Scientist: The target is methionine–tRNA ligase from Bacillota: MNEDIKIEPISEEFVDFETFSKSDFRVVKIKDCVAVPKSTKLLQFTLDDGTENERTILSGIHAYYEPEDLIGKNVIAILNLPPRKMMGIDSCGMLLSAVYNVGEEEKLHLMIVDENIPAGAKLY

The starting nanobody is: ELQLVESGGGLVQAGGSLTVSCAASGRNFSKYNLGWSRQAPGKERELVAGINVVSVAKYADSVKGRFTISRDNAKNTLYLQMNSLKPEDTAMYYCAAMFGFDVLIAFWDLVDYWGQGTQVTVSG

Predicted structure:
């Protein structure tokens, strides 16, 4: 038993399948990752989402990862969030992470998945 | 989406105590990390306290030991108990909500929802 681990409780509210299915979760490949100038928290990701266009997502996970360690990884994203401007850059989606606490320390793990999955593969 | 409304501000003498509250309307209050920031006239907004989804609290050094943040998910309400108030605590206090990241460690433009603020004035 891992003492001191605190995990958000599972929601007591049910979601119907139609509502769940509106969220577009995909595997994406990290083509590039750079720290955002003048931010200690933001990483800027250039992603292959399976289309001909590159996708930009910003994420505040720099405290947990160095950019060079993420390039080439397959990760999970929700792609159909409205764009959000961060530090003057449009962020088009959100990378998924698992989050929990050990005592007072927050832990974050980006959802890195099998490298053989094609970019753009949809999660169900 | 959340709407956040602060209340409980007012005039208080130095050394006194005050509780400010933030009422949320909307869904999924319990899924957000929450926090308080403040802005004094002519100064930049600063983060004061944060509380995450598993109720782990963190504080800015300037308020540690004097302020207590808490949340009541059943009432969709965030609180800040302020004790031993000083004139330098005078500021507009803003409630914040952010999905996925601890508000206290977030950069300003990563906060998903802000309230309109409640004025706290400490005299003497």
């Amino acid at each position: 038993m891992n003492e001191d681990i605190k995990i958000e409780p599972i929601s007591e509210e049910f979601v119907d399948f139609e509502t769940f299915s509106k969220s577009d979760f995909r595997v994406v490949k990290i083509k590039d990752c750079v720290a955002v100038p003048k931010s200690t928290k933001l990483l800027q990701f250039t992603l292959d989402d399976g289309t001909e266009n590159e996708r930009t997502i910003l994420s505040g996970i720099h405290a947990y990862y160095e950019p060079e360690d993420l390039i080439g990884k397959n990760v999970i994203a929700i792609l159909n969030l409205p764009p959000r401007k961060m530090m003057g850059i449009d962020s088009c989606g959100m990378l998924l992470s698992a989050v929990y606490n050990v005592g007072e320390e927050e832990k974050l793990h980006l959802m890195i998945v099998d490298e053989n999955i094609p970019a753009g593969a949809k999660l169900y | 989406e959340l709407q956040l409304v602060e209340s409980g501000g007012g005039l208080v003498q130095a050394g006194g105590s005050l509780t400010v509250s933030c009422a949320a309307s909307g869904r999924n209050f319990s899924k957000y990390n929450l926090g308080w920031s403040r802005q004094a006239p002519g100064k930049e907004r600063e983060l004061v306290a944060g509380i995450n989804v598993v109720s782990v609290a963190k504080y800015a050094d300037s308020v540690k030991g004097r302020f207590t943040i808490s949340r009541d998910n059943a009432k969709n309400t965030l609180y800040l108990q302020m004790n031993s108030l000083k004139p330098e605590d005078t500021a507009m206090y803003y409630c914040a909500a952010m999905f996925g990241f601890d508000v206290l460690i977030a950069f300003w433009d990563l906060v998903d929802y802000w309230g309109q603020g409640t004025q706290v004035t400490v005299s003497g």

Colleague: Every structure and every effect on binding here is computed from a model of the interface, not measured.

Scientist: Numbering each chain sequentially, do R to D at position 27 and V to L at position 56 make the nanobody a weaker predicted binder?

Colleague: Yes, weaker. The binder's R27 in CDR1 only grazes target E13, while its V56 in CDR2 rests against target N101 and E104. The variant can't be placed reliably, so neither swap can be singled out. The starting design remains our template, the best so far.

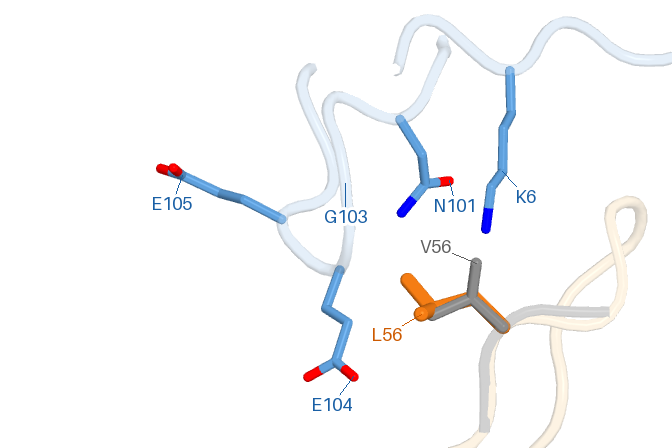
V to L at position 56 on the earlier pose, near target N101 and E104, with the old side chain gray, the new one orange and target residues blue. Dashes in these pictures mark polar contacts in a single prediction; only those that persist from model to model count as bonds in the text.

Scientist: Say whether N to T at position 52, D to S at 109 and L to P at 110 raise predicted binding.

Colleague: They lower it. In the template, N52 hydrogen-bonds to target N101. In CDR3, D109 and L110 make backbone hydrogen bonds to target R84, and L110 lies against target L42 and M86. Proline might distort that stretch, but the variant's contacts are uncertain.

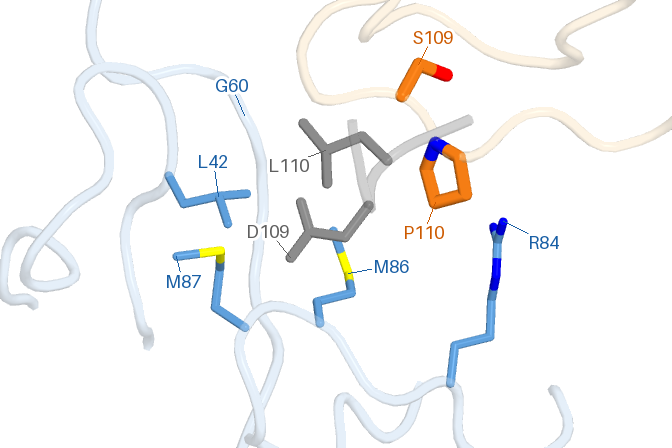
L to P at position 110 and D to S at 109, near target L42, R84 and M86.

Scientist: Would K to N at position 31 with V to N at 53 bind better or worse than the template?

Colleague: Worse, by prediction. Binder K31 brushes target E8 and S11, and binder V53 leans on that same glutamate. No dependable arrangement emerges to show what the asparagines do.

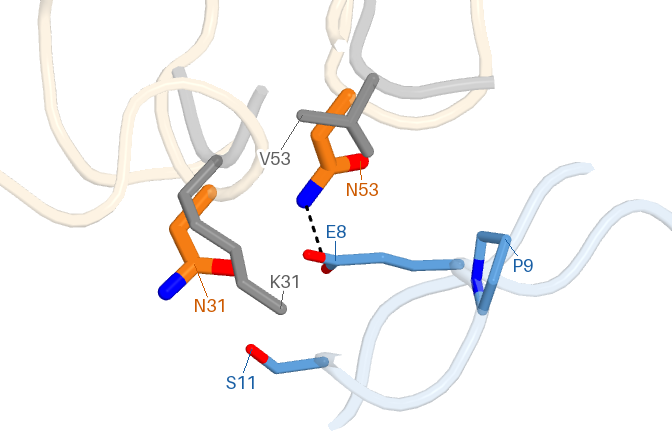
K to N at position 31 and V to N at 53, near target E8 and S11.

Scientist: How would binding shift with V to I at position 54, D to N at 109 and D to L at 112?

Colleague: No shift in strength is predicted, so the template stays. Binder I54 keeps target K6 and N101 but loses I7. Binder N109 retains the backbone bond to target R84, while L112 gives up a salt bridge to it. The nanobody moves, and new contacts, including a salt bridge from its K58 to target E106, may compensate.

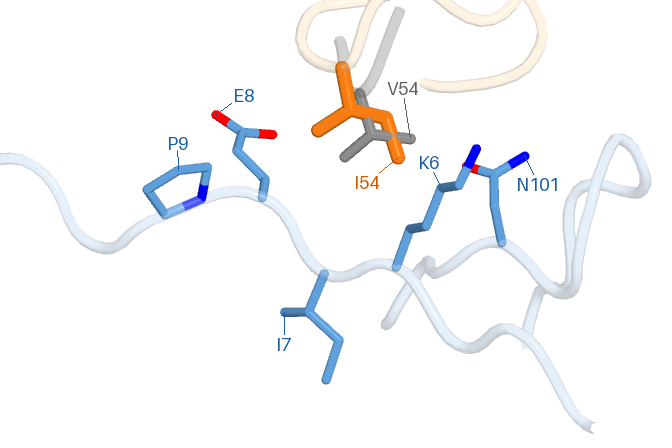
V to I at position 54, near target K6, I7 and N101.

Scientist: Would V to S at position 56 and D to V at 109 tighten or loosen the grip?

Colleague: Neither, as modelled, and neither is kept. Binder S56 hydrogen-bonds to target N101, while V109 trades bonds to target R84 and M87 for nonpolar contact with L42.

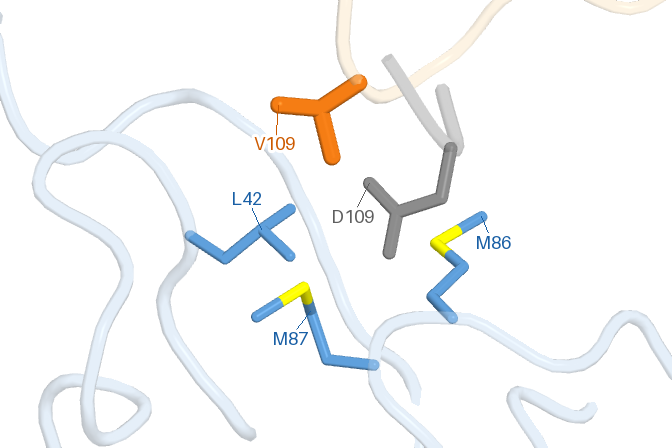
D to V at position 109, near target L42, M86 and M87.

Scientist: Does D to W at position 109 alone make it a weaker binder?

Colleague: Yes, it is predicted weaker, with no clear placement. The indole may be too bulky where aspartate bonds to target R84 and M87.

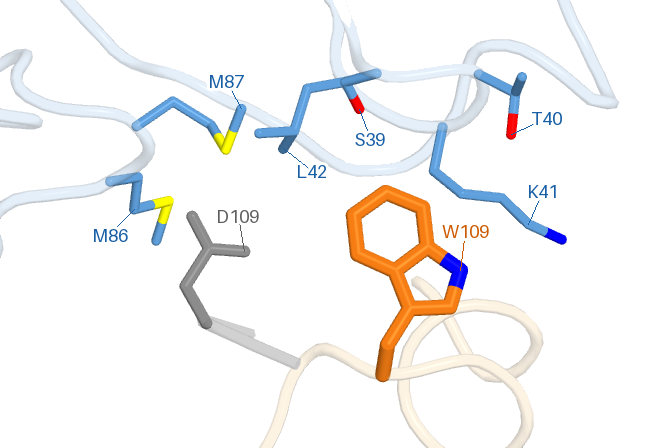
D to W at position 109 on the earlier pose, near target K41, L42 and M87.

Scientist: Say whether F to L at position 99 raises binding.

Colleague: It lowers predicted binding. Binder F99 in CDR3 sits against target M94. Leucine may not replace the ring's contact in this arrangement, though the variant's position is unresolved.

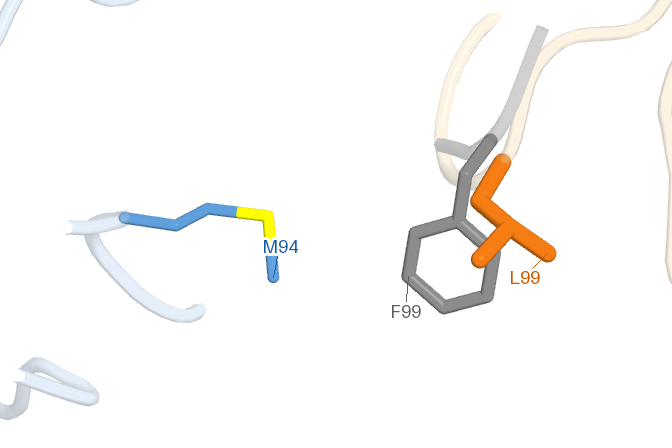
F to L at position 99, near target M94.

Scientist: Would V to P at position 103 bind better or worse than the template?

Colleague: About the same, by prediction, so the template stands. Binder V103 has no consistent partner, and proline only skims target K41 and E106.

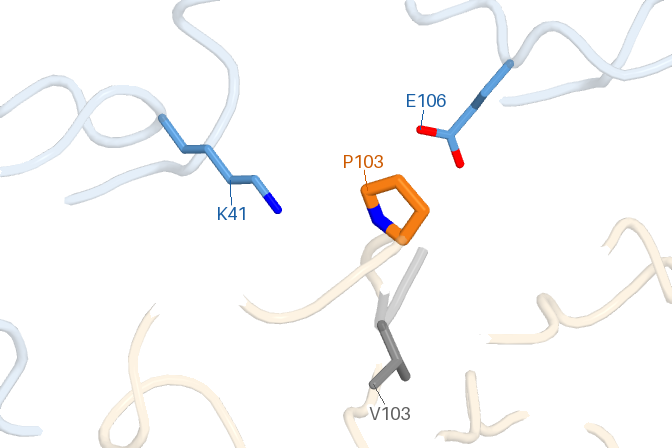
V to P at position 103, near target K41 and E106.

Scientist: How would binding shift with D to E at position 102 alongside V to P at 103?

Colleague: It is expected to strengthen, and this becomes the template. Binder D102 hardly reaches target E106, but E102 bonds to the backbone of target G60 and forms a salt bridge with R84. Binder P103 now nestles among target G60, I61, Y64 and L108. The nanobody repositions, gaining hydrogen bonds to target E106 while its D109 and L110 lose their backbone bonds to target R84. Since proline alone changes little, glutamate's extra reach probably enables the new fit, perhaps with proline's help.

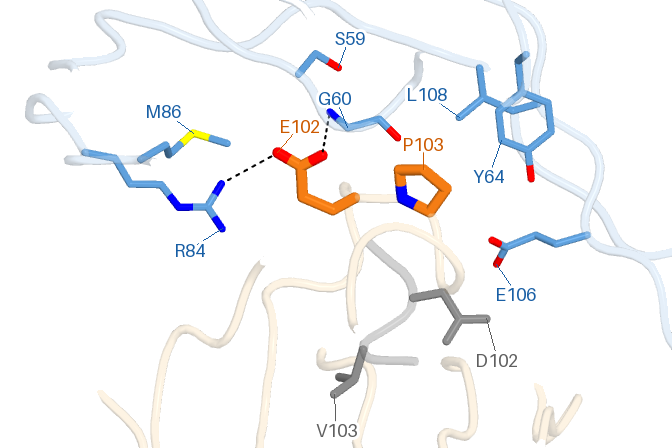
V to P at position 103 and D to E at 102, with the old binder on the new pose, near target G60, Y64, R84 and L108.

Scientist: Would F to D at position 99 tighten or loosen the grip?

Colleague: Tighten it, as computed, so the swap is kept. In the shifted pose, binder F99 lies against target R84. Aspartate preserves that contact and adds a backbone hydrogen bond, and its negative charge plausibly suits the arginine. Binder F101 also moves from target M94 to V99.

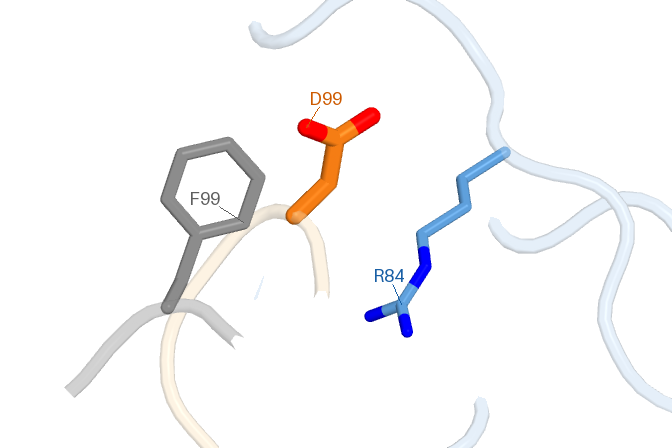
F to D at position 99, with the old binder on the new pose, near target R84.

Scientist: Does N to Y at position 52 make it a weaker binder?

Colleague: Yes, far weaker in the prediction, with no trustworthy placement. Binder N52 hydrogen-bonds to both target N101 and E106, which a large ring probably can't do in the same space.

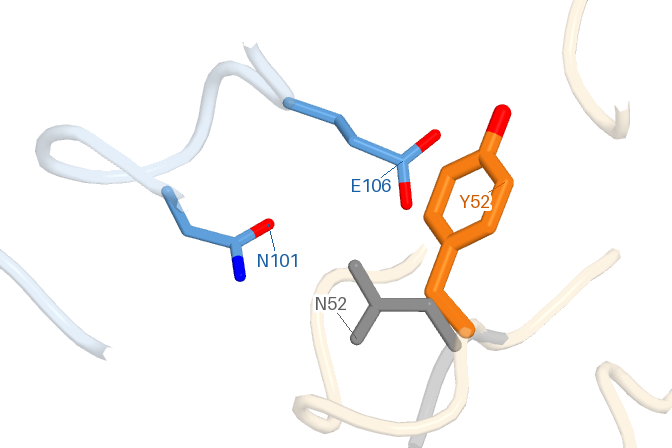
N to Y at position 52 on the earlier pose, near target N101 and E106.

Scientist: Say whether V to I at position 56 and M to A at 98 raise binding.

Colleague: They don't; predicted binding falls. Binder I56 adds target K6 to valine's contacts, while A98 loses methionine's faint touch on target R84. Elsewhere, binder V53 leaves target E8, and binder E102 loses its salt bridge. Those losses may explain the drop, but either swap could cause them.

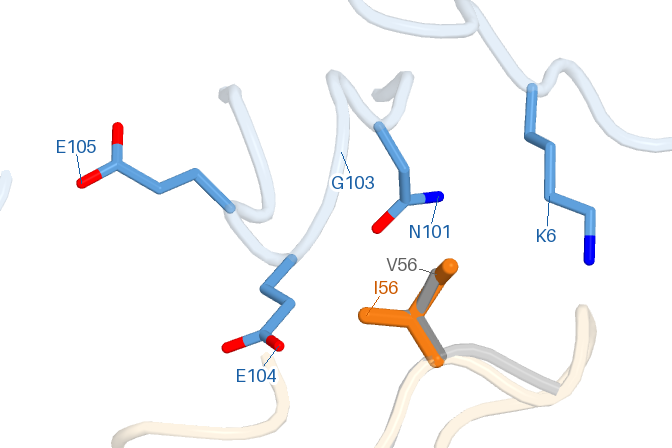
V to I at position 56, near target K6, N101 and E104.

Scientist: Would V to R at position 56 with D to I at 112 bind better or worse than the template?

Colleague: Far worse, as modelled, and the complex is unresolved. Arginine may crowd the spot beside target N101 and E104, and isoleucine can't form D112's salt bridge to target R84. An earlier round tolerates losing that bridge, so its loss may not be the whole explanation.

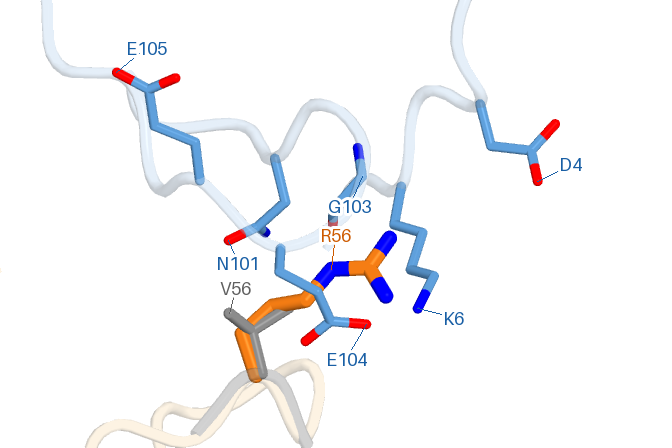
V to R at position 56 on the earlier pose, near target K6, N101 and E104.

Scientist: How would binding shift with K to Y at position 31, V to Y at 53 and D to I at 99?

Colleague: It is expected to weaken sharply. Binder Y31 loses the salt bridge that lysine now makes with target E8, although Y53 touches target E8 and V99. Binder I99 loses the backbone bond to target R84 and scarcely meets it. The lost polar contacts probably outweigh the added packing.

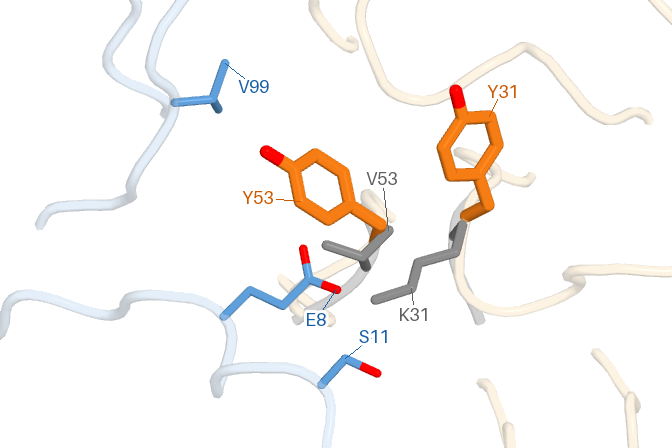
V to Y at position 53 and K to Y at 31, near target E8, S11 and V99.

Scientist: Would M to H at position 98, G to R at 100 and D to E at 109 tighten or loosen the grip?

Colleague: Tighten it, by prediction, and all three enter the template. Where glycine has no lasting contact, binder R100 lies along target L81 and R84 and bonds to the backbone of P82, despite R84's like charge. Binder E109 stays against target K41, trading a salt bridge there and a bond to T40 for a bond to S39. Binder H98 has no regular partner, and D99 loses its backbone bond. Arginine's new contacts may help, but no swap is isolated.

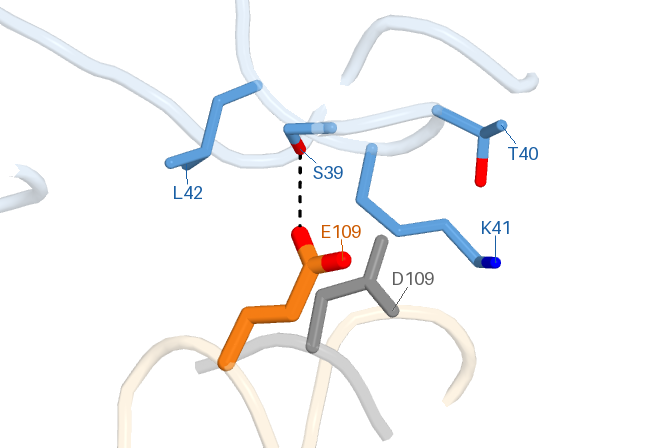
D to E at position 109, near target S39, T40 and K41.

Scientist: Does W to Q at position 108 make it a weaker binder?

Colleague: No, predicted binding is about unchanged, and the template stays. Neither side chain consistently reaches the target. Contacts gained nearby, with target E106 and K41, bring no clear benefit.

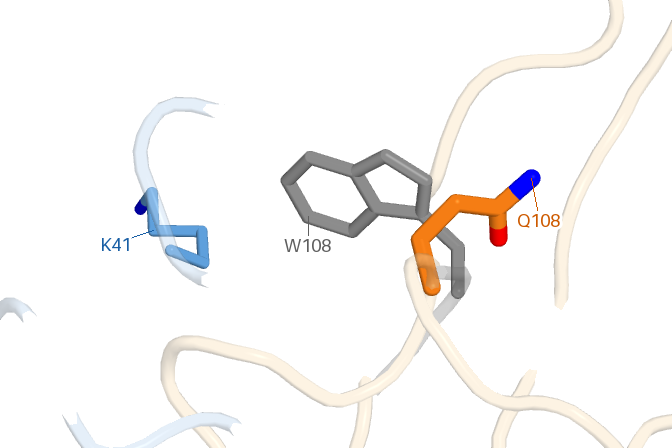
W to Q at position 108, near target K41.

Scientist: Say whether R to P at position 100, F to S at 101 and W to L at 108 raise binding.

Colleague: They lower predicted binding greatly. Binder P100 loses all of arginine's contacts, and S101 meets target M94 in place of V99 and L108. Binder position 108 stays out of contact, so the other two swaps are the likelier causes.

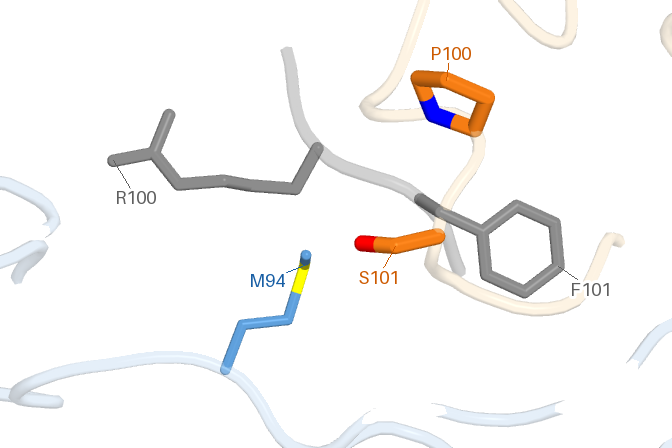
R to P at position 100 and F to S at 101, with the old binder on the new pose, near target M94.

Scientist: Which design is best overall?

Colleague: The one carrying H98, D99, R100, E102, P103 and E109. It is predicted to bind far better than the start, with moderate confidence in its interface: ELQLVESGGGLVQAGGSLTVSCAASGRNFSKYNLGWSRQAPGKERELVAGINVVSVAKYADSVKGRFTISRDNAKNTLYLQMNSLKPEDTAMYYCAAHDRFEPLIAFWELVDYWGQGTQVTVSG

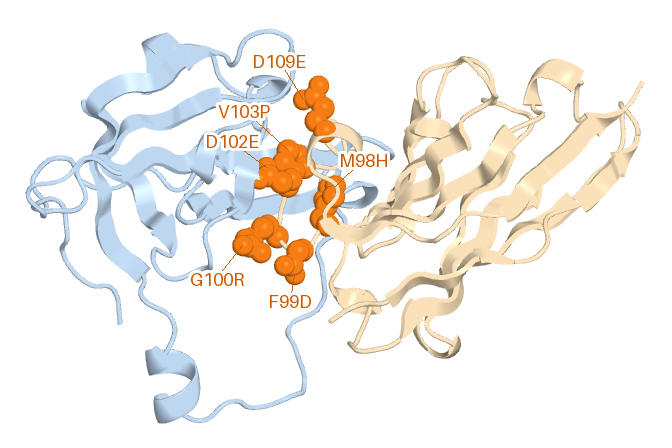
The final complex, with the target pale blue, the binder pale orange and side chains that differ from the start as orange spheres.

Scientist: What does this target want from a binder?

Colleague: The predictions favor a CDR3 that surrounds target R84, with acidic side chains at binder positions 99, 102 and 112 and a long arginine at 100. They also favor nonpolar contacts: binder F101 against target V99 and L108, binder P103 against target I61 and Y64, and binder L110 against target L42 and M86. Binder E109 offers target S39 a hydrogen bond. In CDR2, they favor a small amide at 52 for target N101 and E106, with compact valines at 53 and 56.

They argue against large rings at binder positions 52 and 109 and aliphatic side chains at 99. Larger residues at 56, proline at 100 or 110, and losing K31 or F101 also look unfavorable, though those swaps appear only alongside others.